The target is the epsilon chain of ATP synthase from Leptotrichiaceae, a small subunit of the rotary enzyme that makes ATP. The site is a patch of strands and connecting loops, and the binder is an antibody Fv.

Target sequence: MAKSFNIEAITPSGVTFSTTAEFLKLRTVNGDIGIMADHMPLVTELSYGEMIVKQEKGEEVRYYIDGGFMEVNKERVLILGDEIIESSQIDIERAQREKEVEESKLSKLKEEEDIARANKKIQENLMKIKIGSR

Starting antibody: VH: EVQLVESGGGLVQPGRSLRLSCTTSGFTFSKYVMSWFRQAPGKGLEWVGFINLKKFGGTAEYAAFVKGRFTISRDDSRSIAYLQMTSLKPEDTAVYYCSREINGQFLADYWGQGTLVTVSS VL: DILMTQTPLSLSVTPGQPASISCKSSQSFPEEVGGFNLYWYLQKPGQSPQLLIYEVSKRFSGVPERFSGSGSGTDFTLKIRRVEAEDVGVYYCMQAIFFPPTFGQGTKVEIK

Computed backbone of the complex, before any changes:
Amino acid sequence: MAKSFNIEAITPSGVTFSTTAEFLKLRTVNGDIGIMADHMPLVTELSYGEMIVKQEKGEEVRYYIDGGFMEVNKERVLILGDEIIESSQIDIERAQREKEVEESKLSKLKEEEDIARANKKIQENLMKIKIGSR
Amino acid sequence: EVQLVESGGGLVQPGRSLRLSCTTSGFTFSKYVMSWFRQAPGKGLEWVGFINLKKFGGTAEYAAFVKGRFTISRDDSRSIAYLQMTSLKPEDTAVYYCSREINGQFLADYWGQGTLVTVSS
Amino acid sequence: DILMTQTPLSLSVTPGQPASISCKSSQSFPEEVGGFNLYWYLQKPGQSPQLLIYEVSKRFSGVPERFSGSGSGTDFTLKIRRVEAEDVGVYYCMQAIFFPPTFGQGTKVEIK
């Protein structure tokens, strides 16, 4: 039985969830990280990607997160993001449509910054599809 | 080339203070957590503490045996980390090393050569 | 604090022979969390520590292939497939996931 810790995930719309977990896995801008109870204190910027929360009874819940910040301290883990969506709530069809819109733009774009932005949006929607589809 | 150079060590009497500097080059200092370690003569390695990126508040964490006596700070404009030591004890005698760590990974990949602090009457 | 126990504390090896160093933690590192659990450092005589292995088994840049790391749970191992004279020094395991970071006692490797 792994020791547990508190997690709170917040967006501008309010608290998305507050729970007790055995571990948390997600992507920082410097690579993937796993969090357990008594983890080293840290504050870091998050990348877009999958966030996995293993709850105390062994249930794993998966989320898409669009980046943000994470603070780990002795009291709890705080996740701040603009968009945090549980896998079951992901609108896969919208993500597919948005991906296709961005793909159609690529052949017309000439500036490196515009191409990079479109490719990032494509990858973000691919990630939503992956997470939502299991 | 990544370089870290500690300085400021020396002989001090118990109860006195000393400030160590870690002068760095060859990387973007502001993007790294800076850490301090120590090694008493003939002994193993011990973690002393770290300081976060300034964009995350520049907060620091310390090992219990130095908390309240040591303060870590950073000057990102000069790419220097500091270890301010006060109320020094004979058991603080050690070679002190600084290192950089990738934020979020706690990976101390490059270390300086160390500076010796001797606390003795 | 997490206790990291290394065995042996001292090792004398004929050049070209293998060496194995064990590191046992007082608390388990569950595999589902990933590979952020353990590091290995070498401190050559008169030098500062240098990183060999991170994330249990990944070699740092420039580290020869003869070094390999493995392990899970509480038991971790550094292996040197064929020891060379330049491998002399003290080897330390370290965990830096749980507060505070802690080192093993060190294993001194000598050439016989």

Residues are numbered sequentially along each chain, not by an antibody scheme. All the structures and binding effects here come from computation, not experiment.

At the start, the heavy-chain CDR-H2 loop lies against target Val43 to Glu45, while CDR-H3 reaches target Asn30 and Leu42. The light-chain CDR-L1 loop covers target Phe23 and Met36, and CDR-L3 runs along target Asp38 to Pro41. Each variant is built on the working design, the best so far, and compared with it.

Q: Do arginine in place of heavy-chain Asn52 and leucine in place of light-chain Ile97 together favour binding or disfavour it?

A: They are predicted to favour it, and both enter the working design. In CDR-H2, Asn52 only grazes target Val43, whereas the longer arginine rests against it. In CDR-L3, leucine keeps the backbone hydrogen bond with target Met40 and adds contact with target His39, though light-chain Val33 loses touch with target Phe23. Closer packing may explain the gain, but neither mutation can be credited alone.

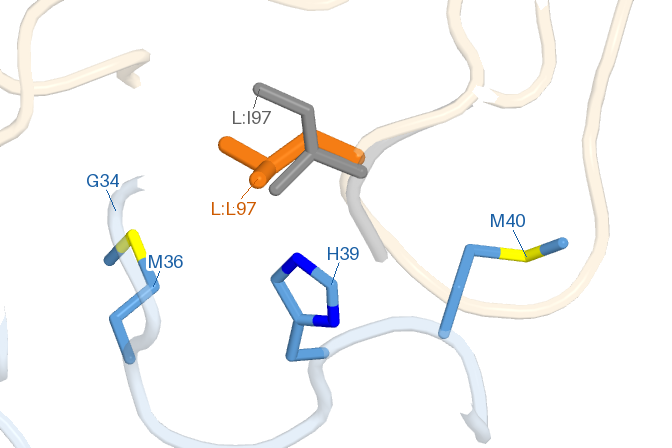
Leucine in place of light-chain Ile97, near target Met36, His39 and Met40, with the old side chain gray, the new one orange and target residues blue. In every panel, a dashed line is a polar contact in that particular model; the discussion ignores those that don't recur across predictions.

Q: Is binding lost with proline in place of heavy-chain Asn103?

A: Yes, predicted binding falls sharply, and the mutation is dropped. This CDR-H3 asparagine bridges two parts of the site, its backbone hydrogen-bonding to target Asn30 and its side chain to the backbone of target Val43. Proline has neither a backbone NH nor a polar side chain, and it restricts the loop's shape. These are likely causes, although the variant cannot be placed reliably on the target.

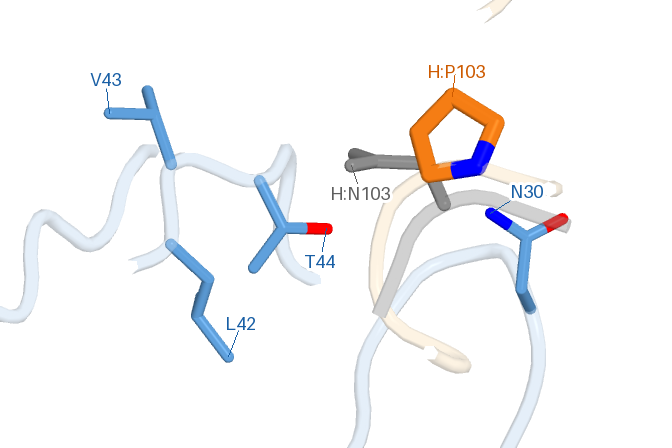
Proline in place of heavy-chain Asn103, with target Asn30, Leu42, Val43 and Thr44.

Q: With asparagine in place of heavy-chain Ile102, is the antibody a tighter or a looser binder?

A: Looser, by prediction, so isoleucine stays. Ile102, in CDR-H3, leans on target Asn30, while asparagine finds no lasting contact. A hydrophobic side chain can pack against a polar residue, and here it seems to do so better than a polar one.

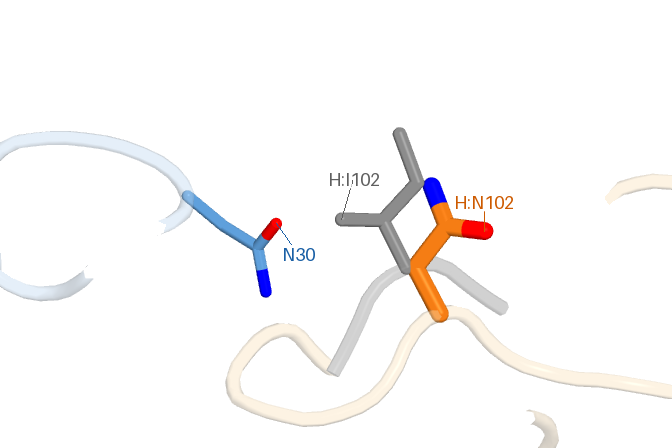
Asparagine in place of heavy-chain Ile102, with target Asn30.

Q: Does leucine in place of light-chain Pro30 help binding or hinder it?

A: It helps in the model, and joins the working design. Both residues sit against target Met36 from CDR-L1, so the contacts alone do not explain the gain. Leucine may fit the greasy methionine better, or let the loop relax.

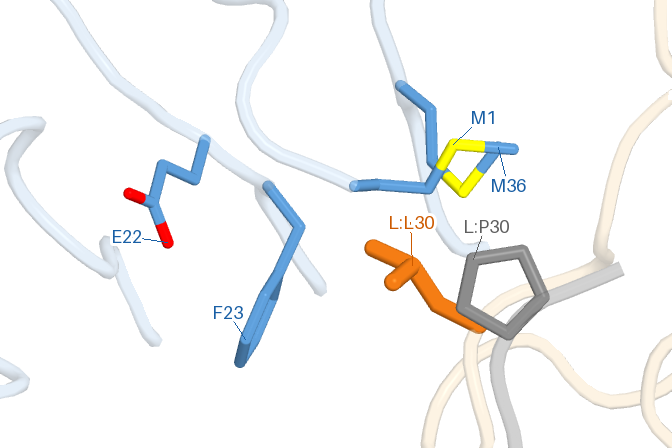
Leucine in place of light-chain Pro30, with target Glu22, Phe23 and Met36.

Q: Does binding suffer with lysine in place of heavy-chain Gly104?

A: Yes, the predicted loss is large, and glycine is kept. Gly104, in CDR-H3, just brushes target Ile33 and Leu42. The variant yields no trustworthy complex, so we can only infer that a long, charged side chain lacks room beside these hydrophobic residues, or that the loop needs glycine's flexibility.

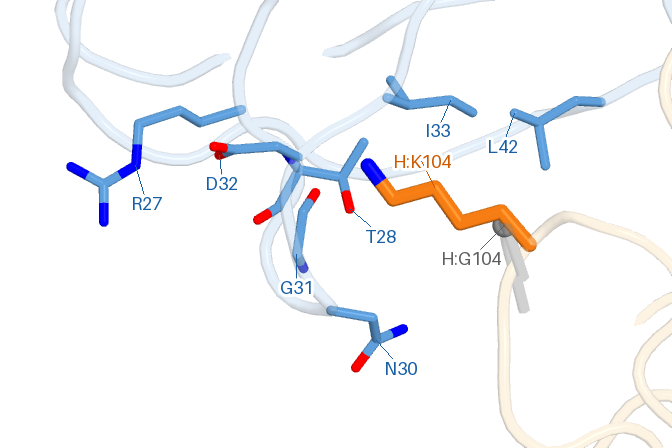
Lysine in place of heavy-chain Gly104, laid onto the earlier design's pose, with target Asn30, Ile33 and Leu42.

Q: Does methionine in place of heavy-chain Glu101 make a tighter or a looser binder?

A: The computed binding is tighter, and methionine is carried forward. Neither residue holds a steady contact with the target, so the effect is probably indirect. Heavy-chain Arg52 gains a hydrogen bond to the backbone of target Pro41, heavy-chain Gln105 reaches target Ile33, and light-chain Leu30 reaches target Ala2, while heavy-chain Phe106 leaves target His39. Removing a charge from CDR-H3 may let the loops settle differently.

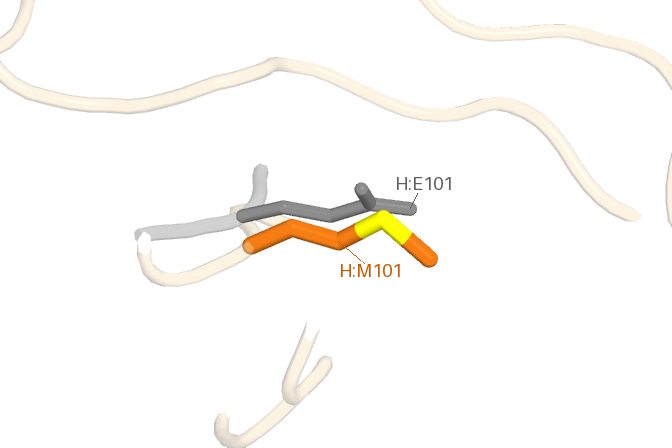
Methionine in place of heavy-chain Glu101, with no target residue close enough to be drawn.

Q: Do proline in place of heavy-chain Asn103 and serine in place of light-chain Leu30 favour binding or disfavour it?

A: They strongly disfavour it in the model, and neither is kept. Proline loses the hydrogen bonds to target Asn30 and Val43. Its neighbours let go too, Ile102 of target Asn30 and Gln105 of target Asn30 and Ile33. Serine keeps target Met36 but gives up target Ala2 and Phe23. Since proline alone has already proved very costly, it could account for the whole drop, and serine's share is unknown.

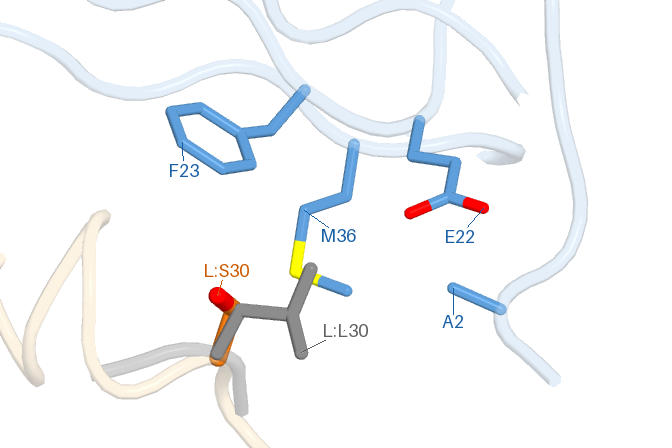
Serine in place of light-chain Leu30, with target Ala2, Phe23 and Met36.

Q: Is binding lost with phenylalanine in place of heavy-chain Gln105 and tryptophan in place of light-chain Phe99?

A: No, predicted binding is preserved, but with no clear gain the working design stands. Phenylalanine trades glutamine's hydrogen bond to the backbone of target Asn30 for packing along target Asn30 to Ile33. In CDR-L3, tryptophan keeps the backbone bond with target Asp38 and still covers target Met40 and Pro41, though light-chain Leu97 slips off target Met36. Gains and losses may simply cancel.

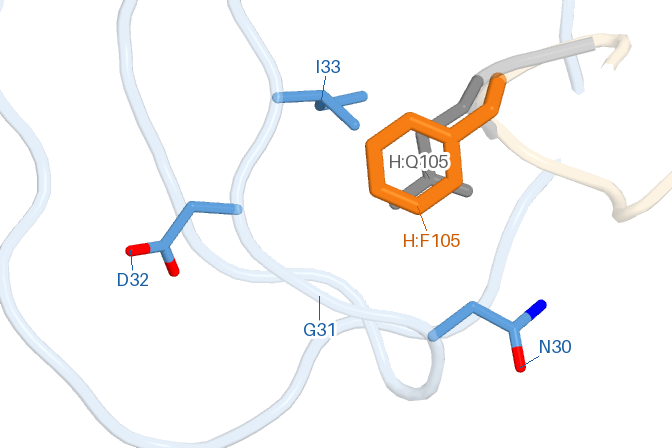
Phenylalanine in place of heavy-chain Gln105, with target Asn30, Gly31, Asp32 and Ile33.

Q: With tyrosine in place of heavy-chain Phe56 and arginine in place of light-chain Leu97, is binding tighter or looser?

A: Neither; predicted affinity roughly matches the working design, which is retained. Tyrosine keeps the ring's seat on target Val43, Thr44, Glu45 and Phe69, and adds hydrogen bonds to Glu45. Arginine holds target Met36 and Met40 but loses target His39. Elsewhere in the light chain, Glu32 gains a backbone hydrogen bond to target Lys25, Leu30 leaves target Ala2 and Phe23, and Phe98 leaves target Asp38. New hydrogen bonds need not bring a net gain, perhaps because packing is lost alongside them.

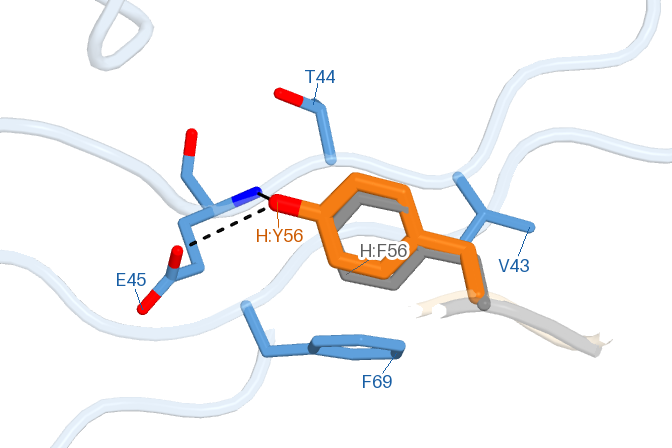
Tyrosine in place of heavy-chain Phe56, with target Val43, Thr44, Glu45 and Phe69.

Q: Does histidine in place of light-chain Ala96 help binding or hinder it?

A: It is predicted to hinder it, so alanine remains. This CDR-L3 alanine scarcely meets target Met40, and histidine presses against it. However, heavy-chain Arg52 loses its bond to target Pro41, and light-chain Leu30 loses target Phe23. A bulky, polar ring may push an already snug interface out of position.

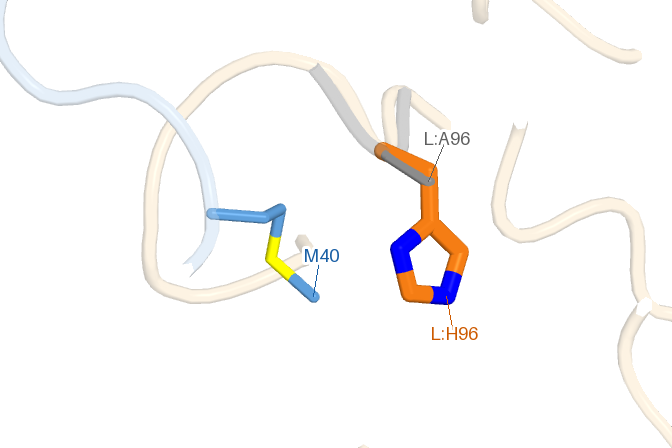
Histidine in place of light-chain Ala96, with target Met40.

Q: Does binding decline with threonine in place of light-chain Leu30 and serine in place of light-chain Gly34?

A: No, it holds about level in the model, and the working design is unchanged. Threonine keeps target Met36 while giving up target Ala2 and Phe23. Neither glycine nor serine at CDR-L1 position 34 engages the target steadily. Leucine's extra reach thus looks dispensable, unless the serine compensates.

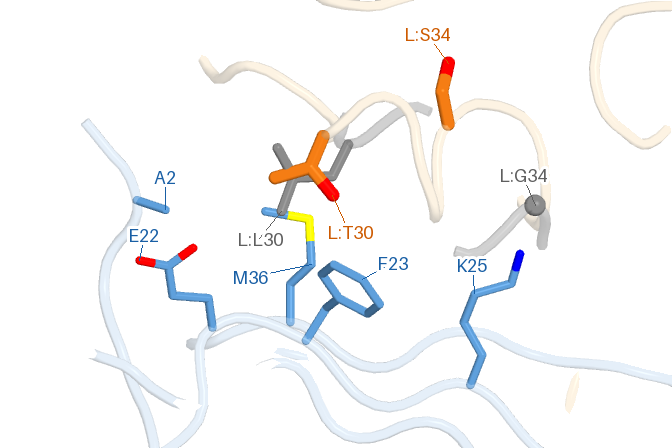
Threonine in place of light-chain Leu30 and serine in place of light-chain Gly34, with target Ala2, Phe23, Lys25 and Met36.

Q: Does isoleucine in place of light-chain Val33 make a tighter or a looser binder?

A: Neither, as predicted affinity is about the same, and valine stays. Both CDR-L1 residues lie on target Phe23 and Gly34, and isoleucine also reaches target Met36. That methionine is already well covered, which may be why more contact adds little.

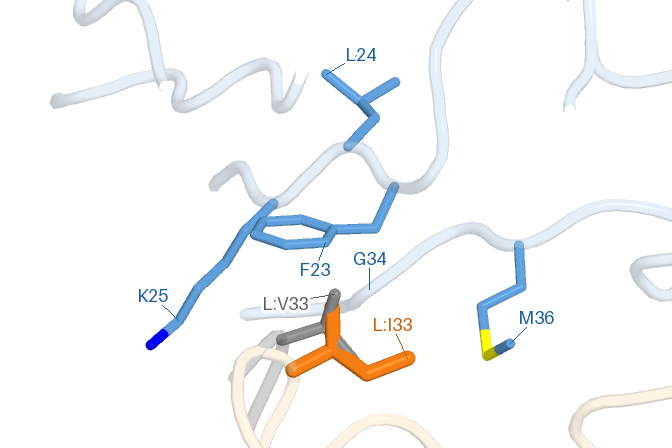
Isoleucine in place of light-chain Val33, with target Phe23, Gly34 and Met36.

Q: Does arginine in place of light-chain Phe99 favour binding or disfavour it?

A: It disfavours predicted binding and is set aside. Arginine keeps the backbone bond with target Asp38 and still lies over target Met40 and Pro41. Light-chain Glu32 gains a backbone bond to target Lys25, while heavy-chain Arg52 loses its bond to Pro41. Given that the tryptophan variant holds level, this hydrophobic surface seems to prefer an aromatic ring to a charge.

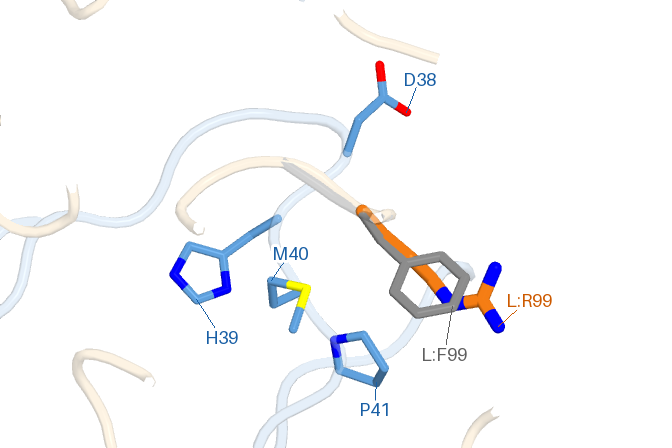
Arginine in place of light-chain Phe99, with target Asp38, His39, Met40 and Pro41.

Q: Is binding lost with alanine in place of heavy-chain Phe106?

A: Yes, computed binding declines, so phenylalanine is kept. Its ring extends from CDR-H3 to target Met40 and Leu42, whereas alanine reaches only Met40 and probably leaves a gap. Heavy-chain Gln105 gains packing on target Asn30, but heavy-chain Arg52 again loses its bond to target Pro41.

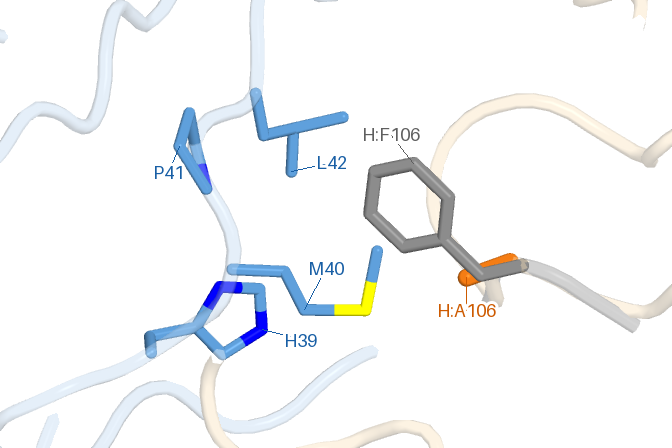
Alanine in place of heavy-chain Phe106, with target Met40, Pro41 and Leu42.

Q: With isoleucine in place of light-chain Phe98, is the antibody a tighter or a looser binder?

A: Neither; modelled affinity stays close to that of the working design, which keeps phenylalanine. Both CDR-L3 residues rest on target Met36 and Asp38, suggesting that this position does not need a ring.

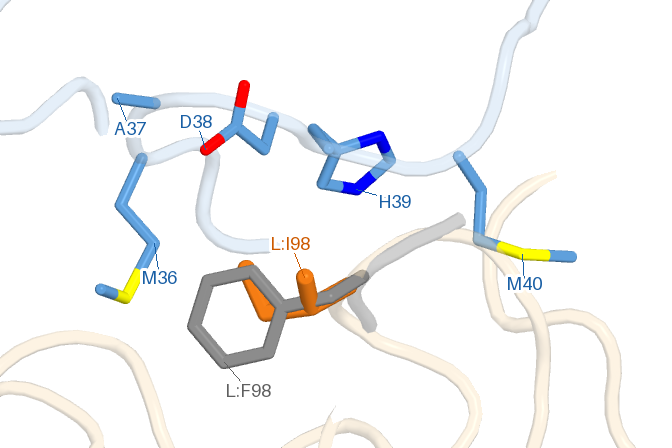
Isoleucine in place of light-chain Phe98, with target Met36, Ala37 and Asp38.

The best design overall carries heavy-chain Arg52 and Met101 with light-chain Leu30 and Leu97. It is predicted to bind far better than the starting antibody, through a confidently modelled interface.

Final antibody: VH: EVQLVESGGGLVQPGRSLRLSCTTSGFTFSKYVMSWFRQAPGKGLEWVGFIRLKKFGGTAEYAAFVKGRFTISRDDSRSIAYLQMTSLKPEDTAVYYCSRMINGQFLADYWGQGTLVTVSS VL: DILMTQTPLSLSVTPGQPASISCKSSQSFLEEVGGFNLYWYLQKPGQSPQLLIYEVSKRFSGVPERFSGSGSGTDFTLKIRRVEAEDVGVYYCMQALFFPPTFGQGTKVEIK

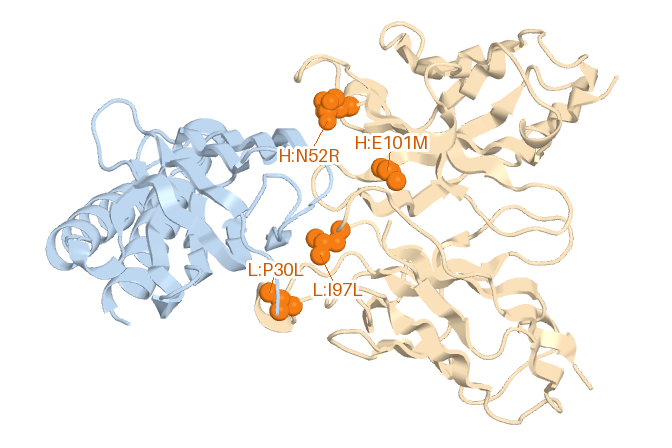
The final complex, with the target pale blue, the antibody pale orange and the side chains that differ from the start as orange spheres.

What, then, does this target want? The predictions favour hydrophobic cover over target Met40, Pro41 and Leu42, with a large side chain at heavy-chain 106, an aromatic one at light-chain 99 and a small one at light-chain 96. The backbones of light-chain 97 and 99 pair with that same target loop. In CDR-H3, they favour methionine over glutamate at 101, isoleucine against target Asn30 at 102, a hydrogen-bonding asparagine at 103 and glycine at 104.

In CDR-H2, the best design has an aromatic ring at 56, Lys55 in a salt bridge with target Glu45, and Arg52 bonded to the backbone of target Pro41. Several weaker variants lose that last bond, though its own worth is untested. Around target Phe23 and Met36 the predictions are more forgiving: leucine is preferred to proline at light-chain 30, and either hydrophobic residue tried at light-chain 33 or 98 serves.

The predictions argue most strongly against proline at heavy-chain 103 and lysine at heavy-chain 104. They also discourage asparagine at heavy-chain 102, alanine at heavy-chain 106, histidine at light-chain 96 and arginine at light-chain 99.